# Nanobody interface with a Lactarius akahatsu DRBM domain

The binder covers a patch of β-strands, a connecting loop and a neighbouring helix on the DRBM domain-containing protein of Lactarius akahatsu. This surface mixes exposed tyrosines with glutamines and charged side chains.

Target sequence, possibly one domain of the protein: MSCPVDPVRDLNNYLQGHSRGNLTTLLSWETTQQGPPHQVMHYATAKFQGQGIGYGNGLSKGMAKAMATAEALQYLRQMYPN

Starting nanobody (VHH): QVQLQESGGGLVQAGGSLRLSCAASGNIFSISPKGWYRQAPGKERELVASILPAGRSYYADSVKGRFTISRDNAKNTVYLQMNSLKPEDTAVYYCAALRLLRISPADVRASDIDYWGQGTQVTVSS

In silico complex, binder last:
């Protein structure tokens, strides 16, 4: 069984492990929410150099951000495999 | 400025296949979410398929199992493989791109799209 995933930490570790730790300053997140107060859905976009590279949603801001960050990591592994 | 150029359309018999390509050019931030829309004569432009930068994709119910969207981020190109084509697939197919996705990809409407290609005609004869 794998440990609980912390996508933000995993993304930072990935960038540091490829001698790209300075790129973490190019990461940012945008969140929004929709729906009535008791049924709010949260949305998150993980951005790299201002460009959205991962998207997520969930019943909490943290859940949406985690999903967006996991997708961004998937994208960055494709673009920077080494 | 982002520019989108479709290719690969044409005439095909029902049951046949086509592969559409959409090459994007412009500034280096054009790796945003992309998709294919289609418009038949007298109808509104409708979503066919969409794809996120990491490869997560969504399909209209009418094309699931027959069409596959894919992307090559290094070439800034998106593809639509269309199999088991039917006469009702006849339409002009448009490549589309967003700068930033703020809602579920399934909820993005044509009016939300920032960039459109010129379109490529697909005609499926019976």
């Amino acid at each position: 069984m794998s440990c609980p995933v912390d996508p933000v930490r995993d993304l930072n570790n990935y960038l540091q492990g490829h001698s790209r730790g300075n790129l973490t300053t190019l990461l940012s997140w945008e969140t929004t929410q929709q729906g009535p107060p008791h049924q709010v859905m949260h949305y998150a976009t993980a951005k790299f150099q201002g460009q959205g590279i991962g998207y997520g949603n969930g019943l909490s801001k943290g859940m949406a951000k985690a999903m967006a960050t996991a997708e961004a990591l998937q994208y960055l592994r494709q673009m920077y495999p080494n | 400025q982002v520019q989108l150029q479709e290719s690969g359309g044409g005439l095909v018999q029902a049951g046949g296949s086509l592969r559409l390509s959409c090459a994007a050019s412009g500034n280096i931030f054009s790796i945003s979410p992309k998709g294919w829309y289609r418009q038949a004569p007298g109808k509104e432009r409708e979503l066919v398929a969409s794809i996120l930068p990491a490869g997560r994709s969504y399909y209209a119910d009418s094309v699931k199992g027959r069409f596959t969207i894919s992307r090559d981020n290094a070439k800034n190109t998106v593809y639509l493989q269309m199999n088991s084509l039917k006469p009702e697939d006849t339409a002009v197919y448009y490549c589309a791109a967003l700068r930033l996705l703020r809602i579920s990809p399934a909820d993005v409407r044509a009016s939300d799209i920032d960039y459109w290609g010129q379109g490529t005609q697909v005609t499926v004869s019976s």

All structures, and every gain, loss or neutral effect, are computational estimates rather than measurements. Numbering is sequential along each chain and follows no antibody scheme. Residues belong to the binder unless marked as the target's. Each mutant is made from and compared with the reference, the best design so far.

## CDR1 and CDR2 at the helix and loop

Phe29→Asn in CDR1 with Ala54→Tyr in CDR2 makes predicted binding much weaker. Phe29 has no stable partner, whereas Ala54 rests against target Glu71, Gln74 and Tyr75 and hydrogen-bonds through its backbone to target Gln78. The mutant cannot be placed reliably. A tyrosine may be too large to fit against the helix, though the two mutations are not separated.

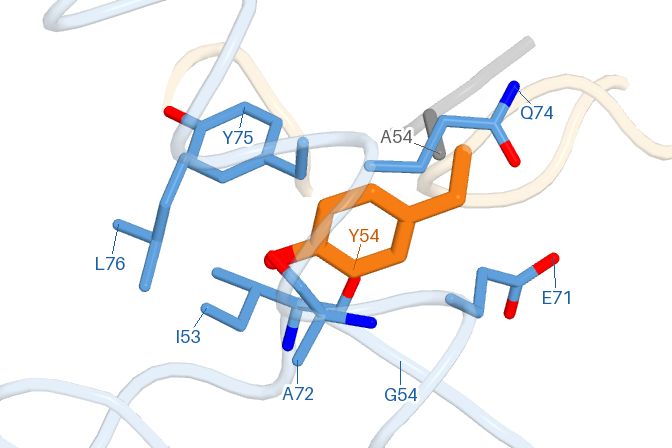
Ala54→Tyr laid onto the reference pose near target Glu71, Gln74 and Tyr75, with the old side chain gray, the new one orange and target residues blue. Only one of the repeated predictions is pictured each time, with dashes for its possible hydrogen bonds; the description keeps to bonds found in a majority of the models.

With Ile28→Thr in CDR1, predicted binding is stronger, and this mutant becomes the reference. Ile28 makes no lasting contact, but Thr28 lies against target Gln51 and forms a backbone hydrogen bond to it. Since that bond uses the main chain, the smaller, more polar side chain probably helps by letting the loop settle closer.

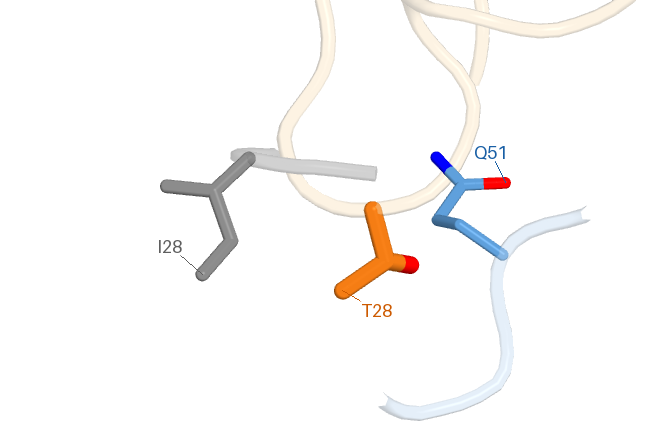
Ile28→Thr beside target Gln51.

## CDR2 and CDR3 around the target tyrosines

The CDR3 pair Leu101→Ile and Ile103→Leu gives stronger predicted binding, and both are kept. Position 101 stays against target Tyr55 but loses its backbone hydrogen bond to target Thr45. Ile103 only grazes target Gln34 and Tyr43, while Leu103 packs against the Tyr43 ring. Elsewhere, Pro53 loses contact with target Tyr55, and Ala54 with target Glu71. Leucine branches farther from the backbone and may fit the ring well enough to offset these losses, but neither mutation is tested alone.

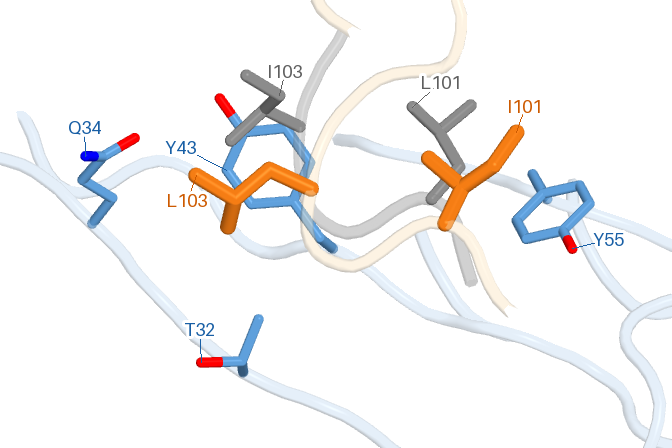
Leu101→Ile and Ile103→Leu with target Gln34, Tyr43 and Tyr55.

Combining Leu52→Ser in CDR2 with Leu103→Gly leaves predicted binding far weaker. In the reference, these leucines cover target Tyr55 and Tyr43, respectively. The mutant has no dependable pose, plausibly because both replacements remove nonpolar surface from an aromatic partner.

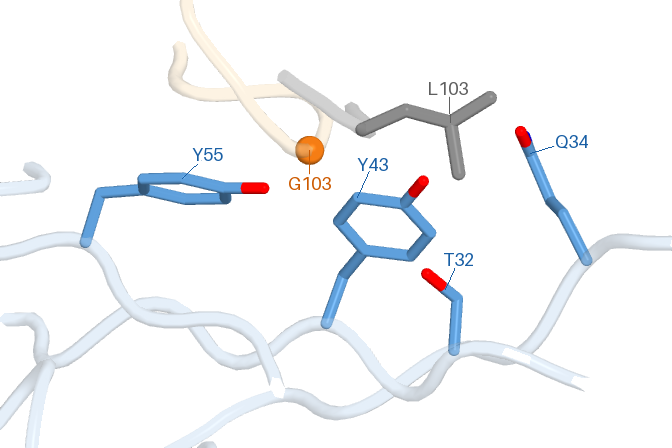
Leu103→Gly near target Gln34, Tyr43 and Tyr55.

For Pro53→Phe with Ile101→Tyr, predicted binding is much weaker. Pro53 in CDR2 sits against target Ile53 and Tyr75, and Ile101 against target Tyr55. The new contacts cannot be determined. Aromatic rings may overfill these sites, and losing proline may also loosen CDR2.

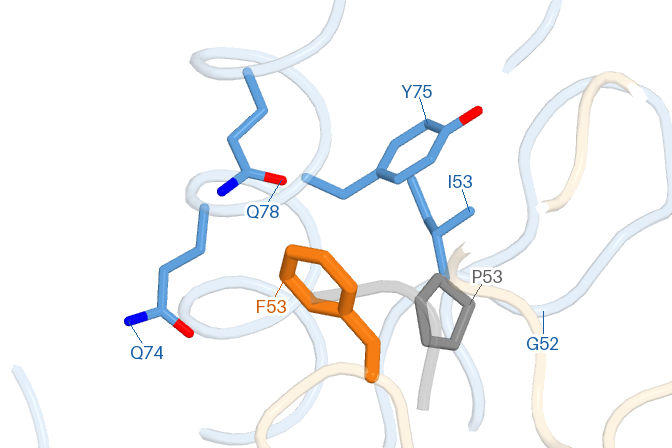
Pro53→Phe near target Ile53, Gln74 and Tyr75.

## CDR1 and CDR3 along the strands

Ile31→Leu in CDR1 and Arg99→Tyr in CDR3 together weaken predicted binding. Ile31 nestles among target Phe48, Gln51, Ile53 and Tyr75. Leu31 gains a backbone hydrogen bond to target Gln51 but loses the target's Phe48 and Ile53. Position 99 only brushes the surface with either side chain, so lost hydrophobic packing at 31 is the likelier cause.

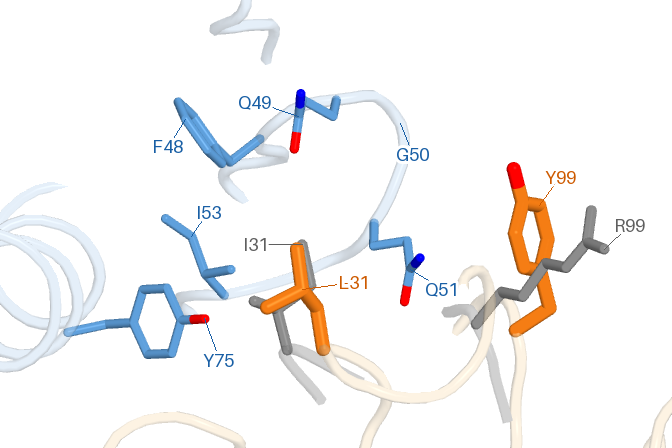
Ile31→Leu and Arg99→Tyr with target Phe48, Gln51, Ile53 and Tyr75.

Pro33→Tyr in CDR1 plus Leu103→Arg leaves predicted binding about the same, and the reference stands. Tyr33 gives up proline's contact with target Tyr55. Arg103 still lies on target Tyr43, as its long aliphatic stem allows, and adds packing and a hydrogen bond with target Gln34.

Nearby, the backbone bond to target Gln51 passes from Thr28 to Ile31, which stops packing against target Gln51 and Ile53. Ser32 gains a hydrogen bond to target Tyr55, and Ala54 regains target Glu71. Gains and losses appear to cancel.

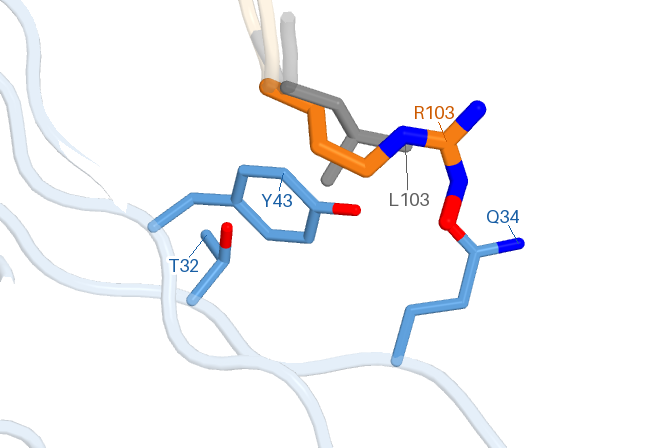
Leu103→Arg with target Thr32, Gln34 and Tyr43.

## The helix and the adjacent strand

Arg56→Phe in CDR2 makes predicted binding much weaker. Arg56 links two parts of the target, forming a salt bridge with Glu71 on its helix and a hydrogen bond to the backbone of Tyr55 on its strand. Phenylalanine can supply neither, which probably explains why no credible pose emerges.

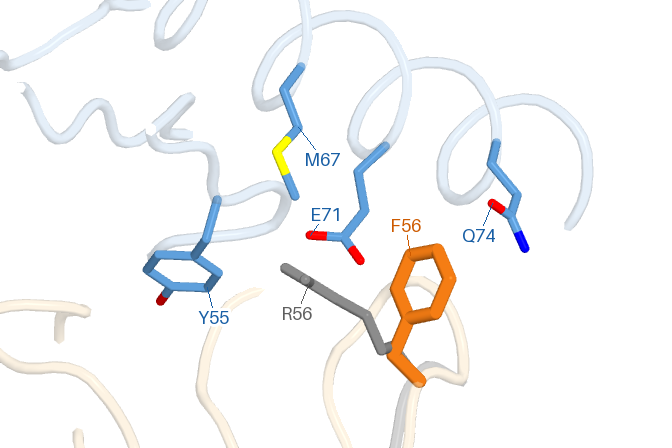
Arg56→Phe laid onto the reference pose near target Tyr55, Met67 and Glu71.

When Ala54→Thr accompanies Pro105→Phe in CDR3, predicted binding is far weaker. Ala54 touches target Gln74 and Tyr75, with backbone hydrogen bonds to target Gln74 and Gln78, while Pro105 rests on target Tyr55. The mutant's placement is uncertain. Branched threonine could crowd the helix, phenylalanine could reshape CDR3, or both.

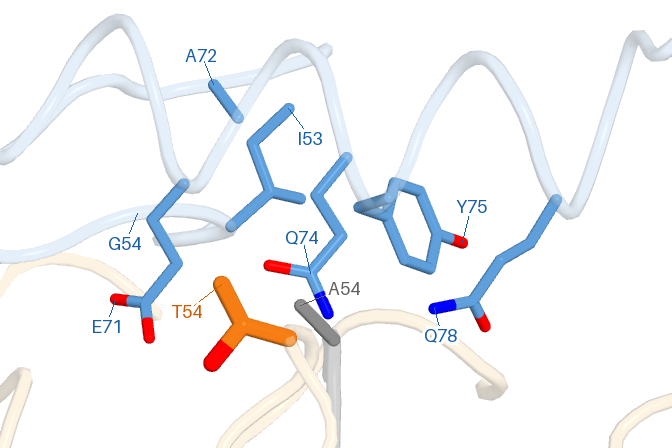
Ala54→Thr laid onto the reference pose near target Gln74, Tyr75 and Gln78.

A mutant carrying Phe29→Arg, Ile31→Phe and Pro105→Ile shows much weaker predicted binding. Phe29 only skims target Gln51, but Ile31 occupies the patch around target Phe48, Ile53 and Tyr75, and Pro105 meets target Tyr55. Disturbing those two packed sites is a reasonable explanation, although there is no trustworthy pose to check it against.

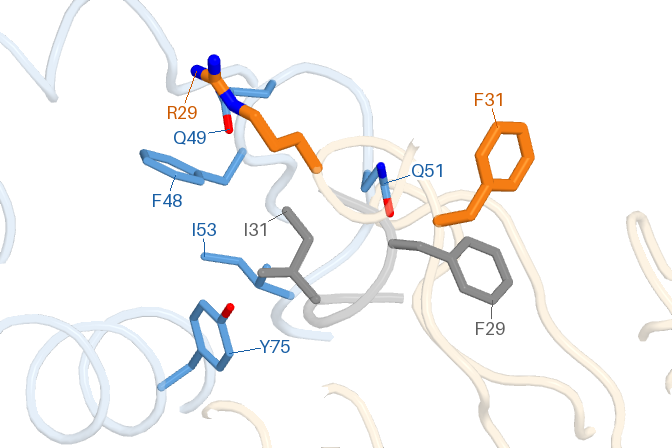
Ile31→Phe and Phe29→Arg laid onto the reference pose near target Phe48, Gln51 and Tyr75.

With Ala54→Gly alone, predicted binding is much weaker. Glycine could in principle keep the backbone bonds to target Gln74 and Gln78, yet the complex is no longer well defined. Alanine's methyl group seems to matter, either by packing against the helix or by restraining the backbone that makes those bonds.

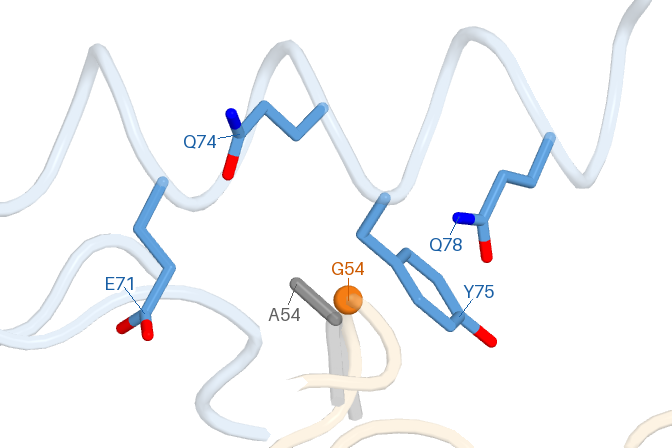
Ala54→Gly facing target Glu71, Gln74, Tyr75 and Gln78.

Ser32→Pro, Ala54→Asn and Pro105→Ile, one in each CDR, greatly weaken predicted binding. Ser32 has only a glancing contact with target Gln51, while Ala54 and Pro105 hold the target's helix and Tyr55. No reliable pose shows the replacements at work. Proline may distort CDR1, asparagine may crowd the helix, and isoleucine may fit the tyrosine poorly.

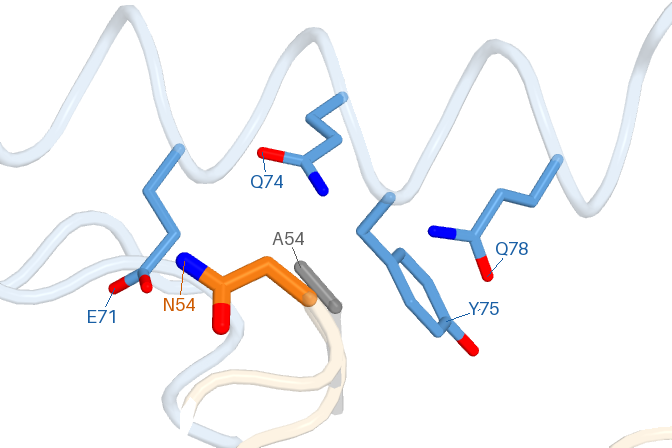
Ala54→Asn laid onto the reference pose near target Glu71, Gln74, Tyr75 and Gln78.

## The strand charges and the target loop

Lys34→Met in CDR1 with Leu100→Glu in CDR3 strengthens predicted binding, and both carry forward. Position 34 has no consistent target contact before or after. Leu100 lies against target Thr45 and Lys47; Glu100 keeps the lysine contact and adds a salt bridge to it, despite sitting near the like charge of target Glu30.

CDR1 also shifts. Ile31 takes over Thr28's backbone bond to target Gln51 and loses its packing on target Gln51 and Ile53, while Ser32 meets target Gly52 and hydrogen-bonds to its backbone. The salt bridge is a plausible source of the gain, but an indirect effect of Met34 cannot be excluded.

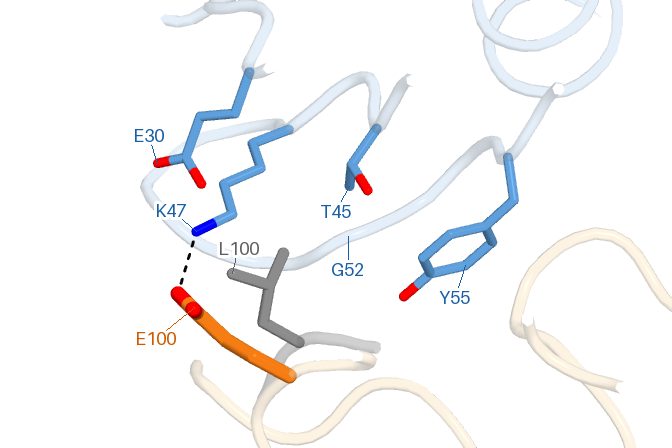
Leu100→Glu with target Glu30, Thr45 and Lys47.

After Ser30→Tyr, Pro33→Tyr and Arg99→Glu, predicted binding is stronger, so all three enter the reference. Ser30 has no regular partner, whereas Tyr30 lies on target Gly50, where the lack of a side chain leaves room for a flat ring. Tyr33 loses proline's by now faint contact with target Tyr55, and Glu99 just reaches that residue where Arg99 has no steady contact. Tyr30 offers the clearest explanation; the contacts say little about the other two.

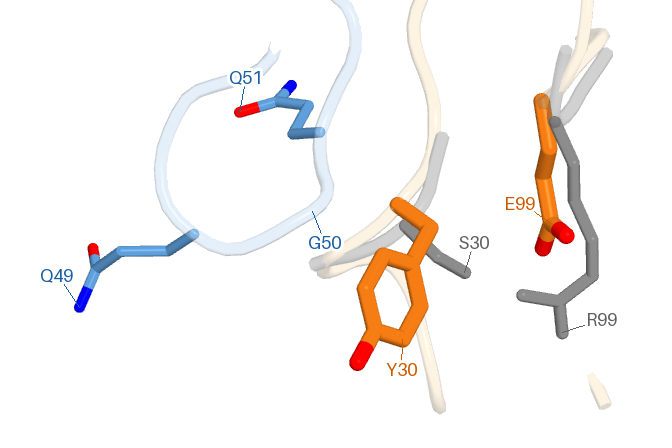
Ser30→Tyr and Arg99→Glu with target Gln49, Gly50 and Gln51.

## The CDRs across the sheet

Arg56→Lys paired with Ser104→Pro in CDR3 yields much weaker predicted binding. Arg56 still bridges target Glu71 and the target Tyr55 backbone, and Ser104 lies against target Tyr43. The mutant finds no convincing pose. Lysine keeps the charge but may not reach both partners as arginine's broad guanidinium group does, and proline may bend CDR3 away. Either could account for the loss.

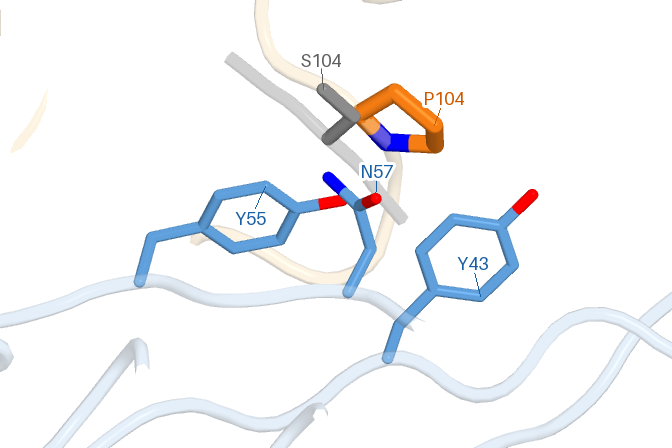
Ser104→Pro near target Tyr43, Tyr55 and Asn57.

With Ile31→Asp and Arg102→Gly, predicted binding is far weaker. Ile31 makes a backbone hydrogen bond to target Gln51. Arg102 in CDR3, salt-bridged to target Glu30 in the starting design, now only grazes target Thr32. These contacts do not readily explain so large a drop, and the mutant's pose is unresolved. Aspartate may bring charge too near a nonpolar patch, or glycine may make CDR3 too flexible.

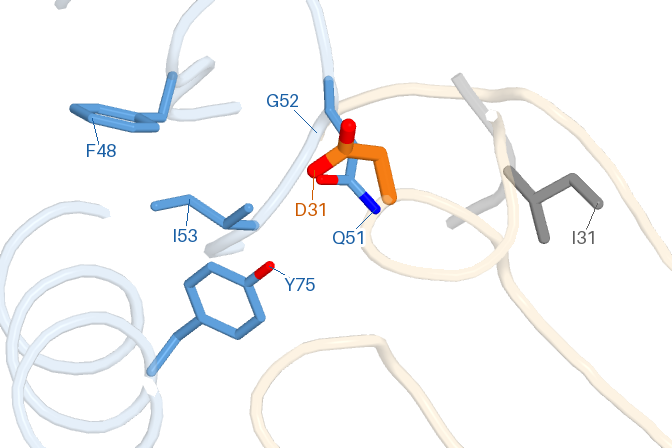
Ile31→Asp laid onto the reference pose near target Phe48, Gln51, Ile53 and Tyr75.

## The whole interface

The best design carries Ile28→Thr, Ser30→Tyr, Pro33→Tyr, Lys34→Met, Arg99→Glu, Leu100→Glu, Leu101→Ile and Ile103→Leu. Its predicted binding is much stronger than that of the starting nanobody, and its interface is modelled with confidence.

Final sequence: QVQLQESGGGLVQAGGSLRLSCAASGNTFYISYMGWYRQAPGKERELVASILPAGRSYYADSVKGRFTISRDNAKNTVYLQMNSLKPEDTAVYYCAALEEIRLSPADVRASDIDYWGQGTQVTVSS

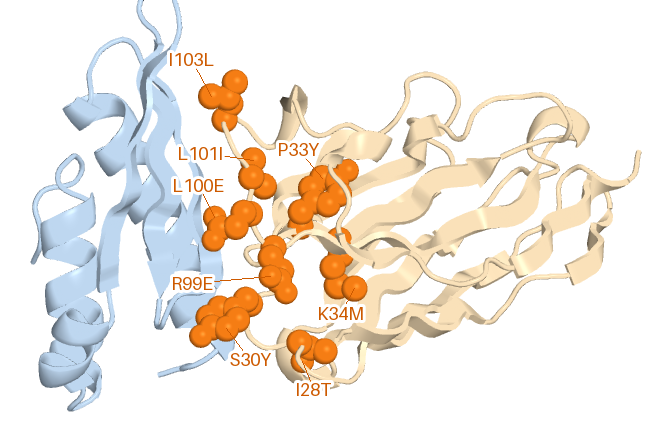
The final complex, with the target pale blue, the binder pale orange and side chains that differ from the start as orange spheres.

At the helix, the predictions favor an unchanged CDR2. The clearest cases, each tested singly, are alanine at 54, close against target Gln74 and Tyr75, and arginine at 56, joining target Glu71 to the target Tyr55 backbone. Pro53 adds compact packing beside them.

On the strands, they favor modest nonpolar side chains over the tyrosines: Leu52, Ile101 and Pro105 around target Tyr55, and Leu103 on target Tyr43, where arginine also appears tolerated. Glutamate at 100 facing target Lys47 and tyrosine at 30 over target Gly50 are favored too, though each is seen only alongside other mutations. CDR1 does best with threonine at 28 and isoleucine at 31, with Ile31 and Ser32 hydrogen-bonding to target Gln51 and Gly52.

The predictions argue against enlarging or removing the Ala54 side chain and against replacing Arg56. On the less direct evidence of combined mutations, they also disfavor trimming the leucines that cover the tyrosines, putting aromatic rings at 31, 53, 101 or 105, adding a negative charge at 31, and introducing proline at 32 or 104.